The surface that this binder covers is mostly helical, with nonpolar patches set among charged side chains and bordered by loops. It belongs to a bacterial acyl-CoA dehydrogenase C-terminal domain-containing protein.

The target sequence is: MAEAAWDLVLDSTKSGRPITSAYSDIREAPGYRFALADARTAIDTGRFHLLRAADAIDSAAHEGRILEAGERARLRGDTAVATLSFRNAVDLLLDIGGTRSFALSNPLQRVWRDIEVAGRHGLNNVLMNREEYALSLLGMDQAFPDYL

The starting design, a minibinder of 72 residues, is: SALIERLEALVDELFDAVKTGKARETLIEILDTAIAIALMPNDEPGIEEDSRRLRYNILLAMIVLANPYVKR

A model of the two together, with the target as the first chain:
């Protein structure tokens, strides 16, 4: 979803869609470029964590073993960081797109809504996933009940 | 649409892929397909239903990556 937001913002810039007039020429150059770079970095960070989780799962499967509890808790940490990184990226891309990003006709608003809804679902609870990973790192993973 | 049906099939495959060592490959296909759906114009027929199914299936994929041994 964040990659789609990236593509939409980049397409809008390249396609020559109406850039709001004089502000686009002056205010876009340095601050706009920094926000764009930060958004790309946040997307890459989220993707790296998802791919690391997948690689750990695949490594265990190829060795015919089941991931240990600490390794499984790390998967939850990976998905939590990815979710946060993707939300941050979309927020930055909305800033680049300006108020036109909230128009009902703009797919970027649909992407933002979808990311915010998915990130707040109870089974993908970022706060709980981060806490479980922290407890695993401290050796306390059995003290925290599963709110499932 | 054909893209949302493919996404749903890929997420179903992910449940097995985490057991067979194909989780990375399947995840990449899921992400690429999700991008194509998200890039559809807002005036595409059925886009709100496809968007709802997209949200649900991305959530399922994230749950599977966080809990690879849960059966659905």
């Amino acid at each position: 979803m964040a990659e789609a937001a990236w593509d939409l913002v980049l397409d809008s810039t390249k396609s020559g869609r109406p850039i709001t007039s004089a502000y686009s020429d002056i205010r876009e150059a340095p601050g706009y470029r920094f926000a764009l770079a930060d958004a790309r970095t946040a997307i890459d960070t989220g993707r790296f964590h998802l791919l690391r989780a997948a690689d750990a799962i695949d490594s265990a499967a190829h060795e015919g073993r089941i991931l240990e509890a600490g390794e499984r808790a790390r998967l939850r940490g990976d998905t939590a960081v990815a979710t946060l990184s993707f939300r941050n990226a979309v927020d930055l891309l909305l800033d680049i797109g300006g108020t036109r990003s909230f128009a009902l006709s703009n797919p970027l608003q649909r992407v933002w809504r979808d990311i915010e809804v998915a990130g707040r679902h109870g089974l993908n609870n970022v706060l709980m996933n981060r806490e479980e990973y922290a407890l695993s790192l401290l050796g306390m993973d059995q003290a925290f009940p599963d709110y499932l | 649409s054909a893209l949302i049906e493919r996404l749903e099939a890929l997420v179903d495959e992910l449940f097995d892929a985490v057991k067979t060592g194909k989780a990375r490959e399947t995840l990449i296909e899921i992400l690429d397909t999700a991008i194509a759906i998200a890039l559809m114009p807002n005036d595409e027929p059925g886009i709100e239903e496809d968007s709802r199914r997209l949200r649900y299936n991305i959530l399922l994929a994230m749950i599977v990556l966080a809990n690879p041994y849960v059966k659905r």

All structures and binding effects here are inferred by computation, not observed. Each mutant is made from the running best, initially the starting design, and compared with it.

The first mutant changes binder Ala23 to Arg and Leu31 to Gln, both in helix 2. Ala23 rests on target Ala54 and hydrogen-bonds through its backbone to target Asp58, while Leu31 grazes target Arg47. The mutant's predicted binding underperforms the running best. No reliable pose emerges, so contacts cannot explain the loss.

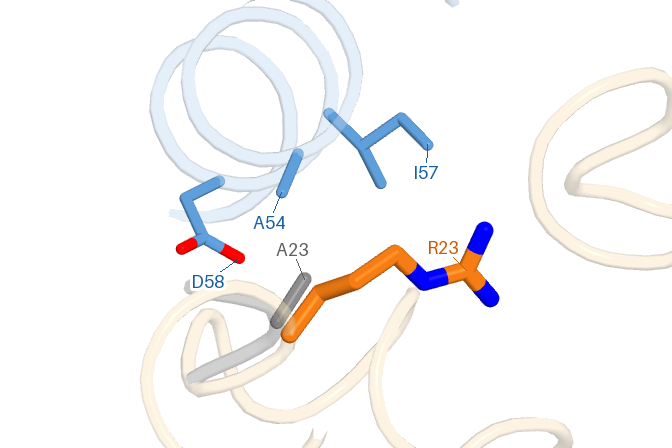
Ala23 to Arg is shown with the old side chain gray, the new one orange, and target Ala54, Ile57 and Asp58 blue. In every panel, a dashed line is a polar contact in that particular model; a bond that most other predictions lack is treated as absent in the text.

In helix 3, binder Leu65, which also lies against target Ala54, is changed to Arg. Predicted affinity falls far below that of the running best. The complex cannot be modelled with confidence, but a long, charged side chain probably suits this nonpolar patch poorly.

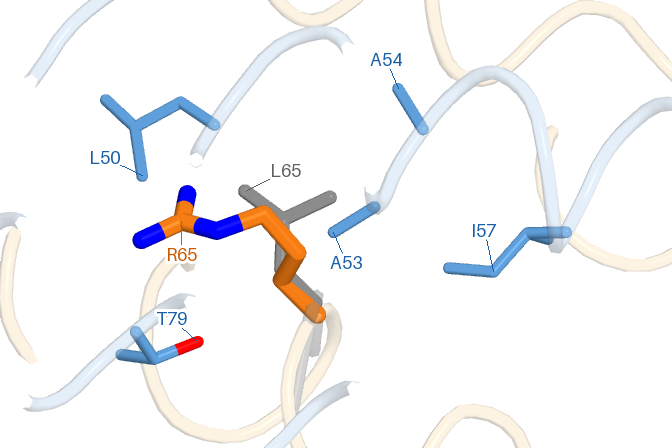
Leu65 to Arg is shown with target Leu50, Ala54 and Ile57.

Binder Leu59 to Ala shortens a helix 3 side chain that touches target His121 and Asn124. Computed binding comes out stronger than for the running best, and the substitution is kept. Ala59 sits against target Ala118 and His121, where a lone methyl group may let the helix settle more comfortably.

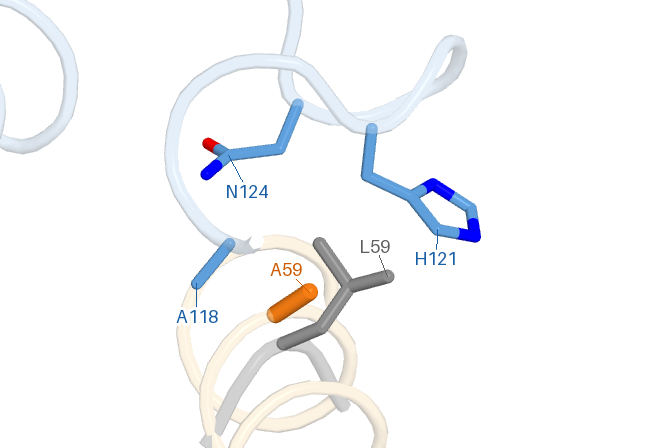
Leu59 to Ala is shown with target Ala118, His121 and Asn124.

The next mutant combines binder Ala23 to Asn with Leu65 to His. Both original residues touch target Ala54, and Ala23 also meets target Ile57 and Asp58. The predicted interaction is far weaker than that of the running best. There is no dependable pose, though polar groups may be unwelcome on this patch.

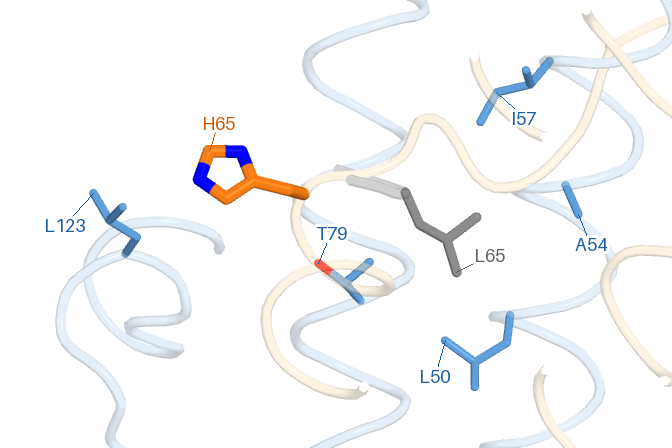
Leu65 to His, laid onto the earlier design's pose, is shown with target Leu50, Ala54 and Ile57.

Binder Ile47 to His and Met62 to Gln alter helix 3, where Ile47 leans on target Arg110 and Met62 on target Leu50 and Thr79. Modelled binding falls short of the running best. His47 hydrogen-bonds to target Arg110, and Gln62 to target Thr83 and Asn124, but binder Ser51 loses its contacts. The new bonds may not repay the lost packing, since polar groups must shed water to form them.

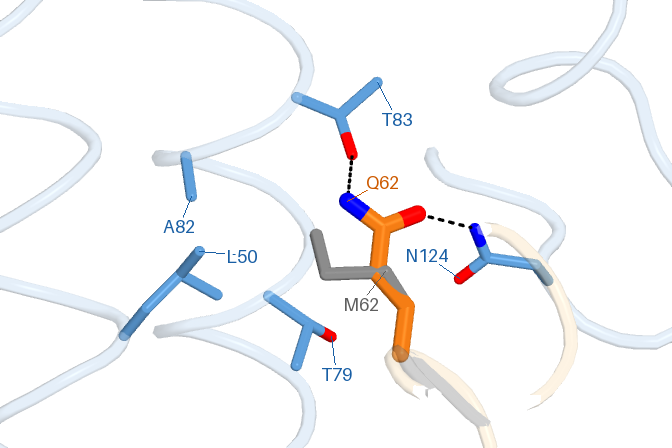
Met62 to Gln is shown with target Leu50, Thr79, Thr83 and Asn124.

Binder Lys22 to His is paired with Asn42 to Asp. The backbone of Lys22 bonds to target Asp58; Asn42, in a loop, hydrogen-bonds to target Arg110 and the backbone of target Leu104, Ser105 and Asn106. Predicted affinity decreases relative to the running best. His22 keeps its backbone bond, while Asp42 retains the bond to target Asn106 and forms a salt bridge with target Arg110. A charge beside the target loop may be costly, but neither substitution is tested alone.

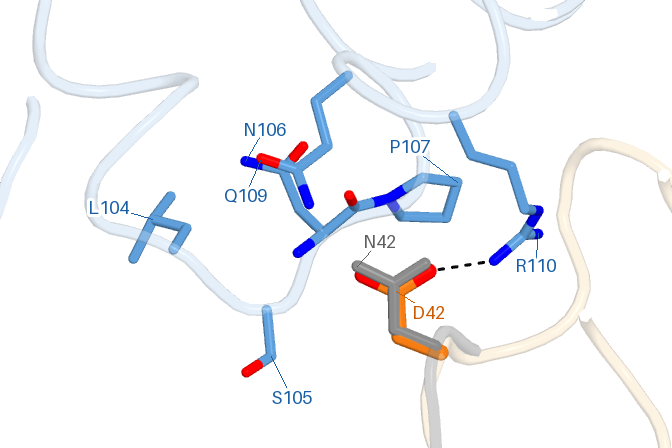
Asn42 to Asp is shown with target Ser105, Asn106 and Arg110.

Binder Ala38 to Ser, in helix 2, comes with Ile63 to Phe, in helix 3. Ala38 bonds through its backbone to target Arg110, and Ile63 touches target Leu123 and Asn124. Computed binding comes out stronger than for the running best, so both are carried forward. Ser38 keeps the same bond, Phe63 lies against target Leu123 and Tyr147, and binder Tyr56 and Leu60 also reach that leucine. The larger nonpolar cluster is a plausible cause, although the serine may contribute.

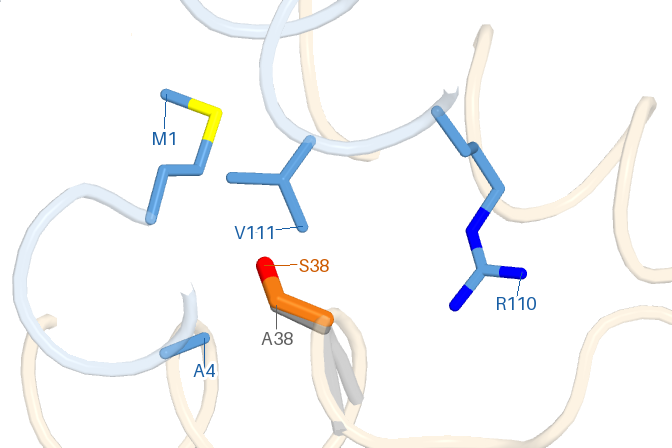
Ala38 to Ser is shown with target Met1, Ala4 and Arg110.

Binder Ser51 to Lys replaces a small helix 3 residue that touches target Arg110 and hydrogen-bonds to target Asp114. Carrying it, the binder is expected to interact more weakly than the running best. Lys51 forms a salt bridge with the aspartate but brings positive charge near the arginine, which loses its bonds to the backbone of binder Ser38 and Met40. That disruption probably outweighs the bridge.

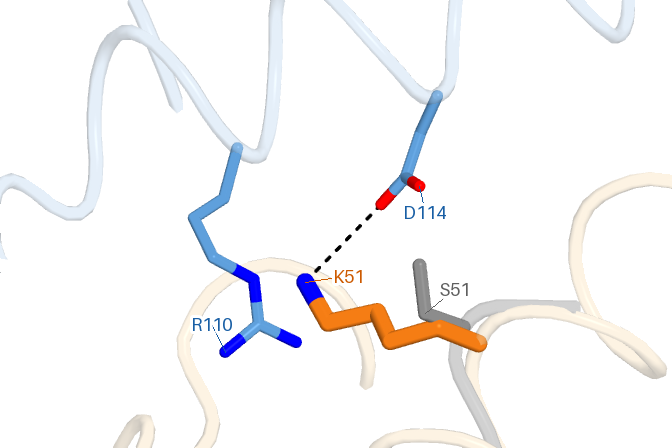
Ser51 to Lys is shown with target Arg110 and Asp114.

Another mutant changes binder Phe63 to Val and, in the following loop, Asn67 to Trp. Both old residues touch target Tyr147; Phe63 also covers target Leu123, and Asn67 hydrogen-bonds to target Arg76. Predicted binding greatly underperforms the running best. Val63 reaches only the leucine, and Trp67 rests on the arginine without bonding to it. Losing both the tyrosine contacts and the hydrogen bond may explain the drop.

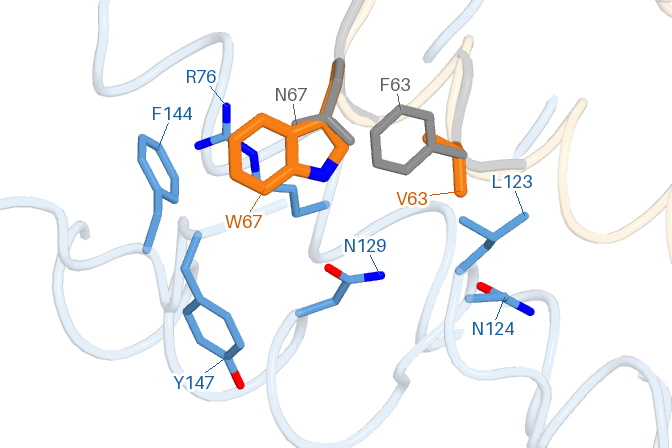
Phe63 to Val and Asn67 to Trp are shown with target Arg76, Leu123 and Tyr147.

Binder Leu31 to Glu and Ile35 to Asp put two acids on helix 2, where the old residues touch target Leu50 and Glu3, respectively. Predicted affinity increases relative to the running best, and both are kept. Glu31 forms a salt bridge with target Arg47, while Asp35 hydrogen-bonds to the backbone of target Met1 and still touches target Glu3. This edge of the site appears to suit polar partners.

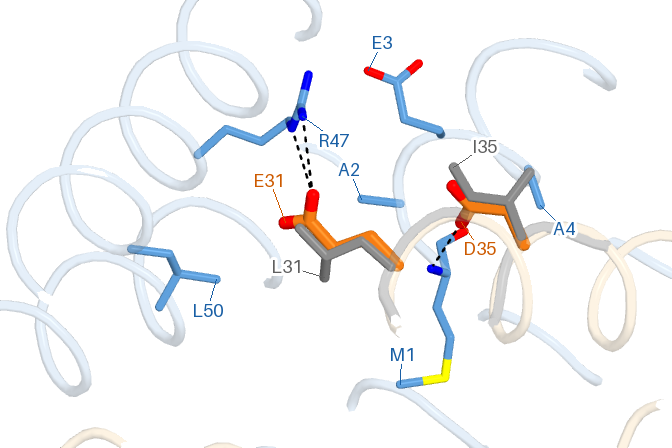
Leu31 to Glu and Ile35 to Asp are shown with target Met1, Glu3 and Arg47.

Binder Asn42 to Val removes the amide that bonds to target Arg110 and the backbone of target Leu104 through Asn106. Computed binding comes out about equal to the running best, which stays unchanged. Val42 nestles against target Ser105 and Pro107, suggesting that packing can stand in for those hydrogen bonds.

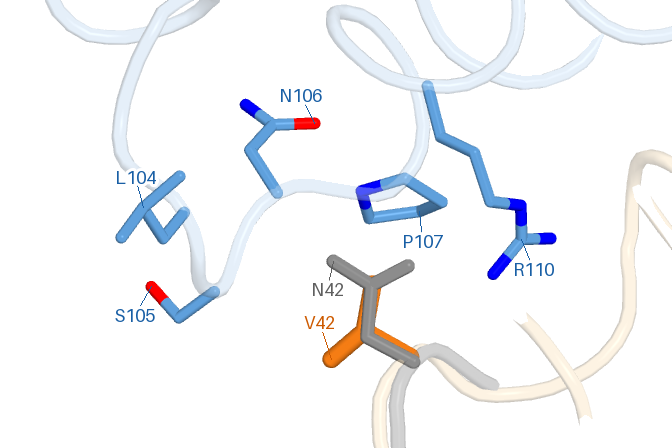
Asn42 to Val is shown with target Ser105, Pro107 and Arg110.

Binder Arg24 to Tyr is combined with Leu65 to His. Arg24, in helix 2, touches target Leu51, forms a salt bridge with target Asp55 and bonds through its backbone to target Asp58. Leu65 now only brushes target Leu50, Ile57, Leu75 and Thr79. The modelled interaction is far weaker than that of the running best. The binder shifts, Tyr24 finds no stable partner, and His65 meets target Leu50. Either substitution could be responsible, although every mutant replacing Leu65 has fared very poorly.

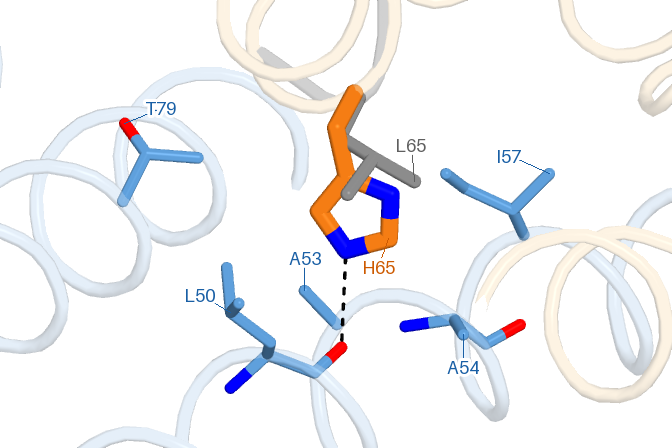
Leu65 to His is shown with target Leu50, Ala54, Ile57 and Thr79.

Binder Ala23 to Val and Met62 to Phe enlarge two nonpolar residues. Ala23 lies on target Ala54 and Ile57, and Met62 on target Leu50, Thr79 and Asn124. Predicted binding parallels the running best, and neither is adopted. Val23 keeps the alanine's contacts, while Phe62 trades target Thr79 for target Thr83 and Phe86. Both sites seem to accept extra nonpolar bulk, at least together.

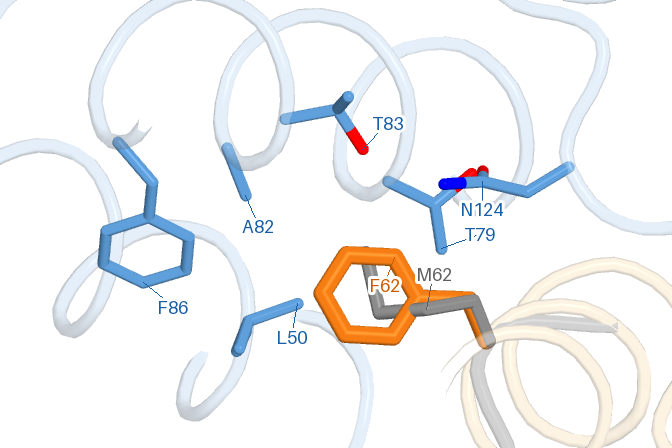
Met62 to Phe is shown with target Leu50, Thr83, Phe86 and Asn124.

At the end of helix 3, binder Ala66, which touches target Arg76, is changed to Gln. Predicted affinity matches the running best, so alanine stays. Gln66 hydrogen-bonds to target Thr79, Asn124 and Asn129, but these bonds may merely replace those it would make with water.

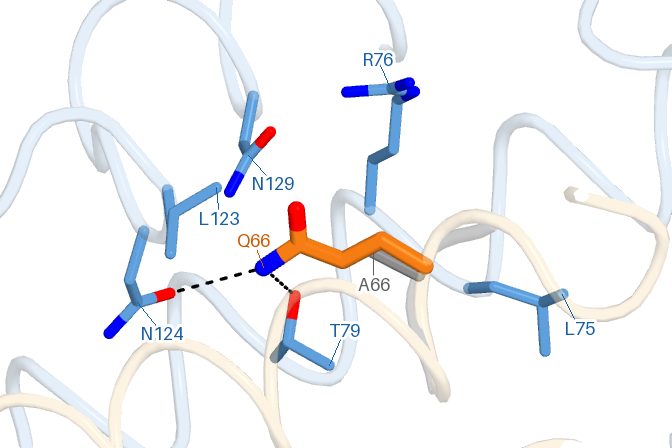
Ala66 to Gln is shown with target Arg76, Thr79, Asn124 and Asn129.

Binder Glu31 to Leu and Arg55 to Thr remove salt bridges to target Arg47 and Asp114, respectively. Arg55, in helix 3, also lies near the like-charged target Arg113. Computed binding comes out about equal to the running best, which is retained. Leu31 returns to target Leu50, and Thr55 fits against target Asp114, Val117 and Ala118. Added packing and reduced repulsion may offset the lost bridges.

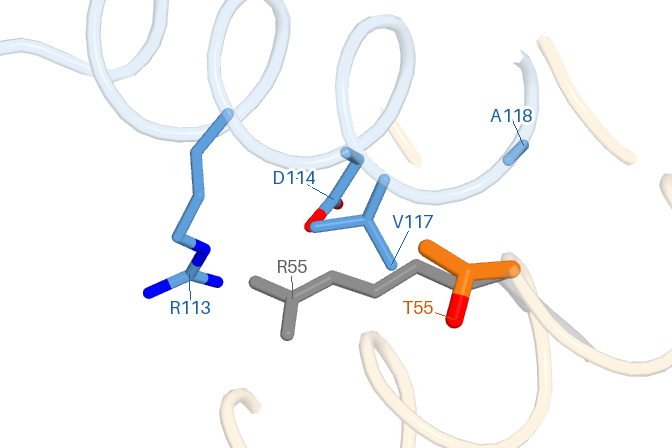
Arg55 to Thr is shown with target Arg113, Asp114, Val117 and Ala118.

Binder Lys22 to Tyr and Asn42 to Tyr replace residues that bond, respectively, to target Asp58 and to target Arg110 and its neighbouring loop. The predicted interaction matches that of the running best, and neither is kept. Tyr22 preserves the backbone bond, which needs no particular side chain, and Tyr42 rests on target Ser105, perhaps again exchanging hydrogen bonds for packing.

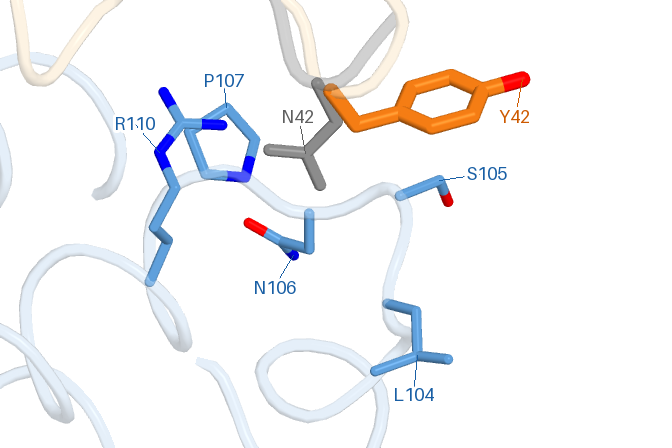
Asn42 to Tyr is shown with target Ser105, Pro107 and Arg110.

Binder Ile37 to Arg alters a helix 2 residue that only skims target Arg110. Modelled binding parallels the running best, which stands. Arg37 makes equally little contact, so the position probably lies too far out to matter.

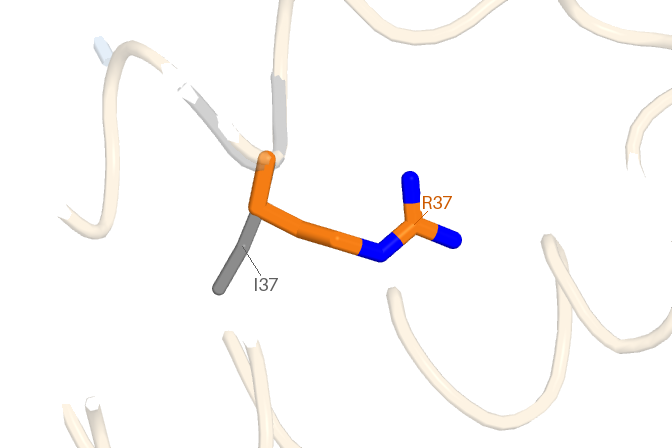
Ile37 to Arg is shown with no target residue near enough to draw.

The best design overall carries Leu31 to Glu, Ile35 to Asp, Ala38 to Ser, Leu59 to Ala and Ile63 to Phe. It is predicted to bind far better than the starting design, with a confidently modelled interface.

Its sequence is: SALIERLEALVDELFDAVKTGKARETLIEIEDTADAISLMPNDEPGIEEDSRRLRYNIALAMFVLANPYVKR

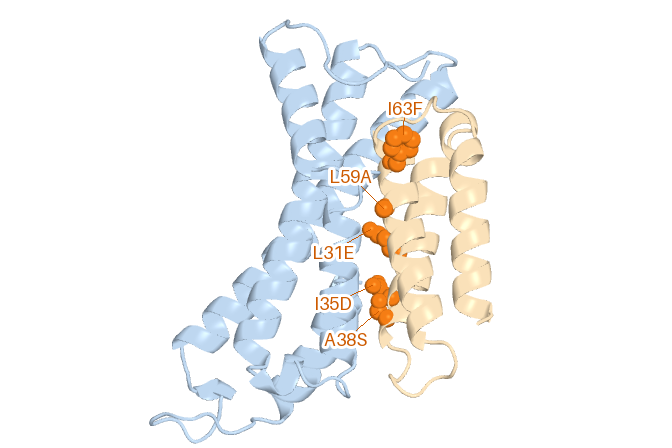
The whole complex is shown with the target pale blue, the binder pale orange, and side chains that differ from the start as orange spheres.

Against this target, the predictions favor a nonpolar centre. That means leucine at binder position 65, alanine or valine at 23, and methionine or phenylalanine at 62, facing the patch around target Leu50, Ala54 and Ile57. They also favor a small residue at binder position 59, beside target His121. On the evidence of paired substitutions, binder Phe63 and Asn67 suit the region of target Leu123, Tyr147 and Arg76.

Around this centre, the favored design pairs binder Arg24 with target Asp55, keeps a small Ser51 beside target Arg110 and Asp114, and directs Glu31 and Asp35 toward target Arg47 and Met1, though the two acids' separate contributions are unresolved. Binder positions 37, 42 and 66 allow some variety.

The predictions argue against charged or polar replacements at binder positions 23, 62 and 65, most clearly at 65, and against lysine at 51. An added hydrogen bond or salt bridge is not sufficient reason to keep a substitution, because it must be weighed against the packing and neighbouring bonds it displaces.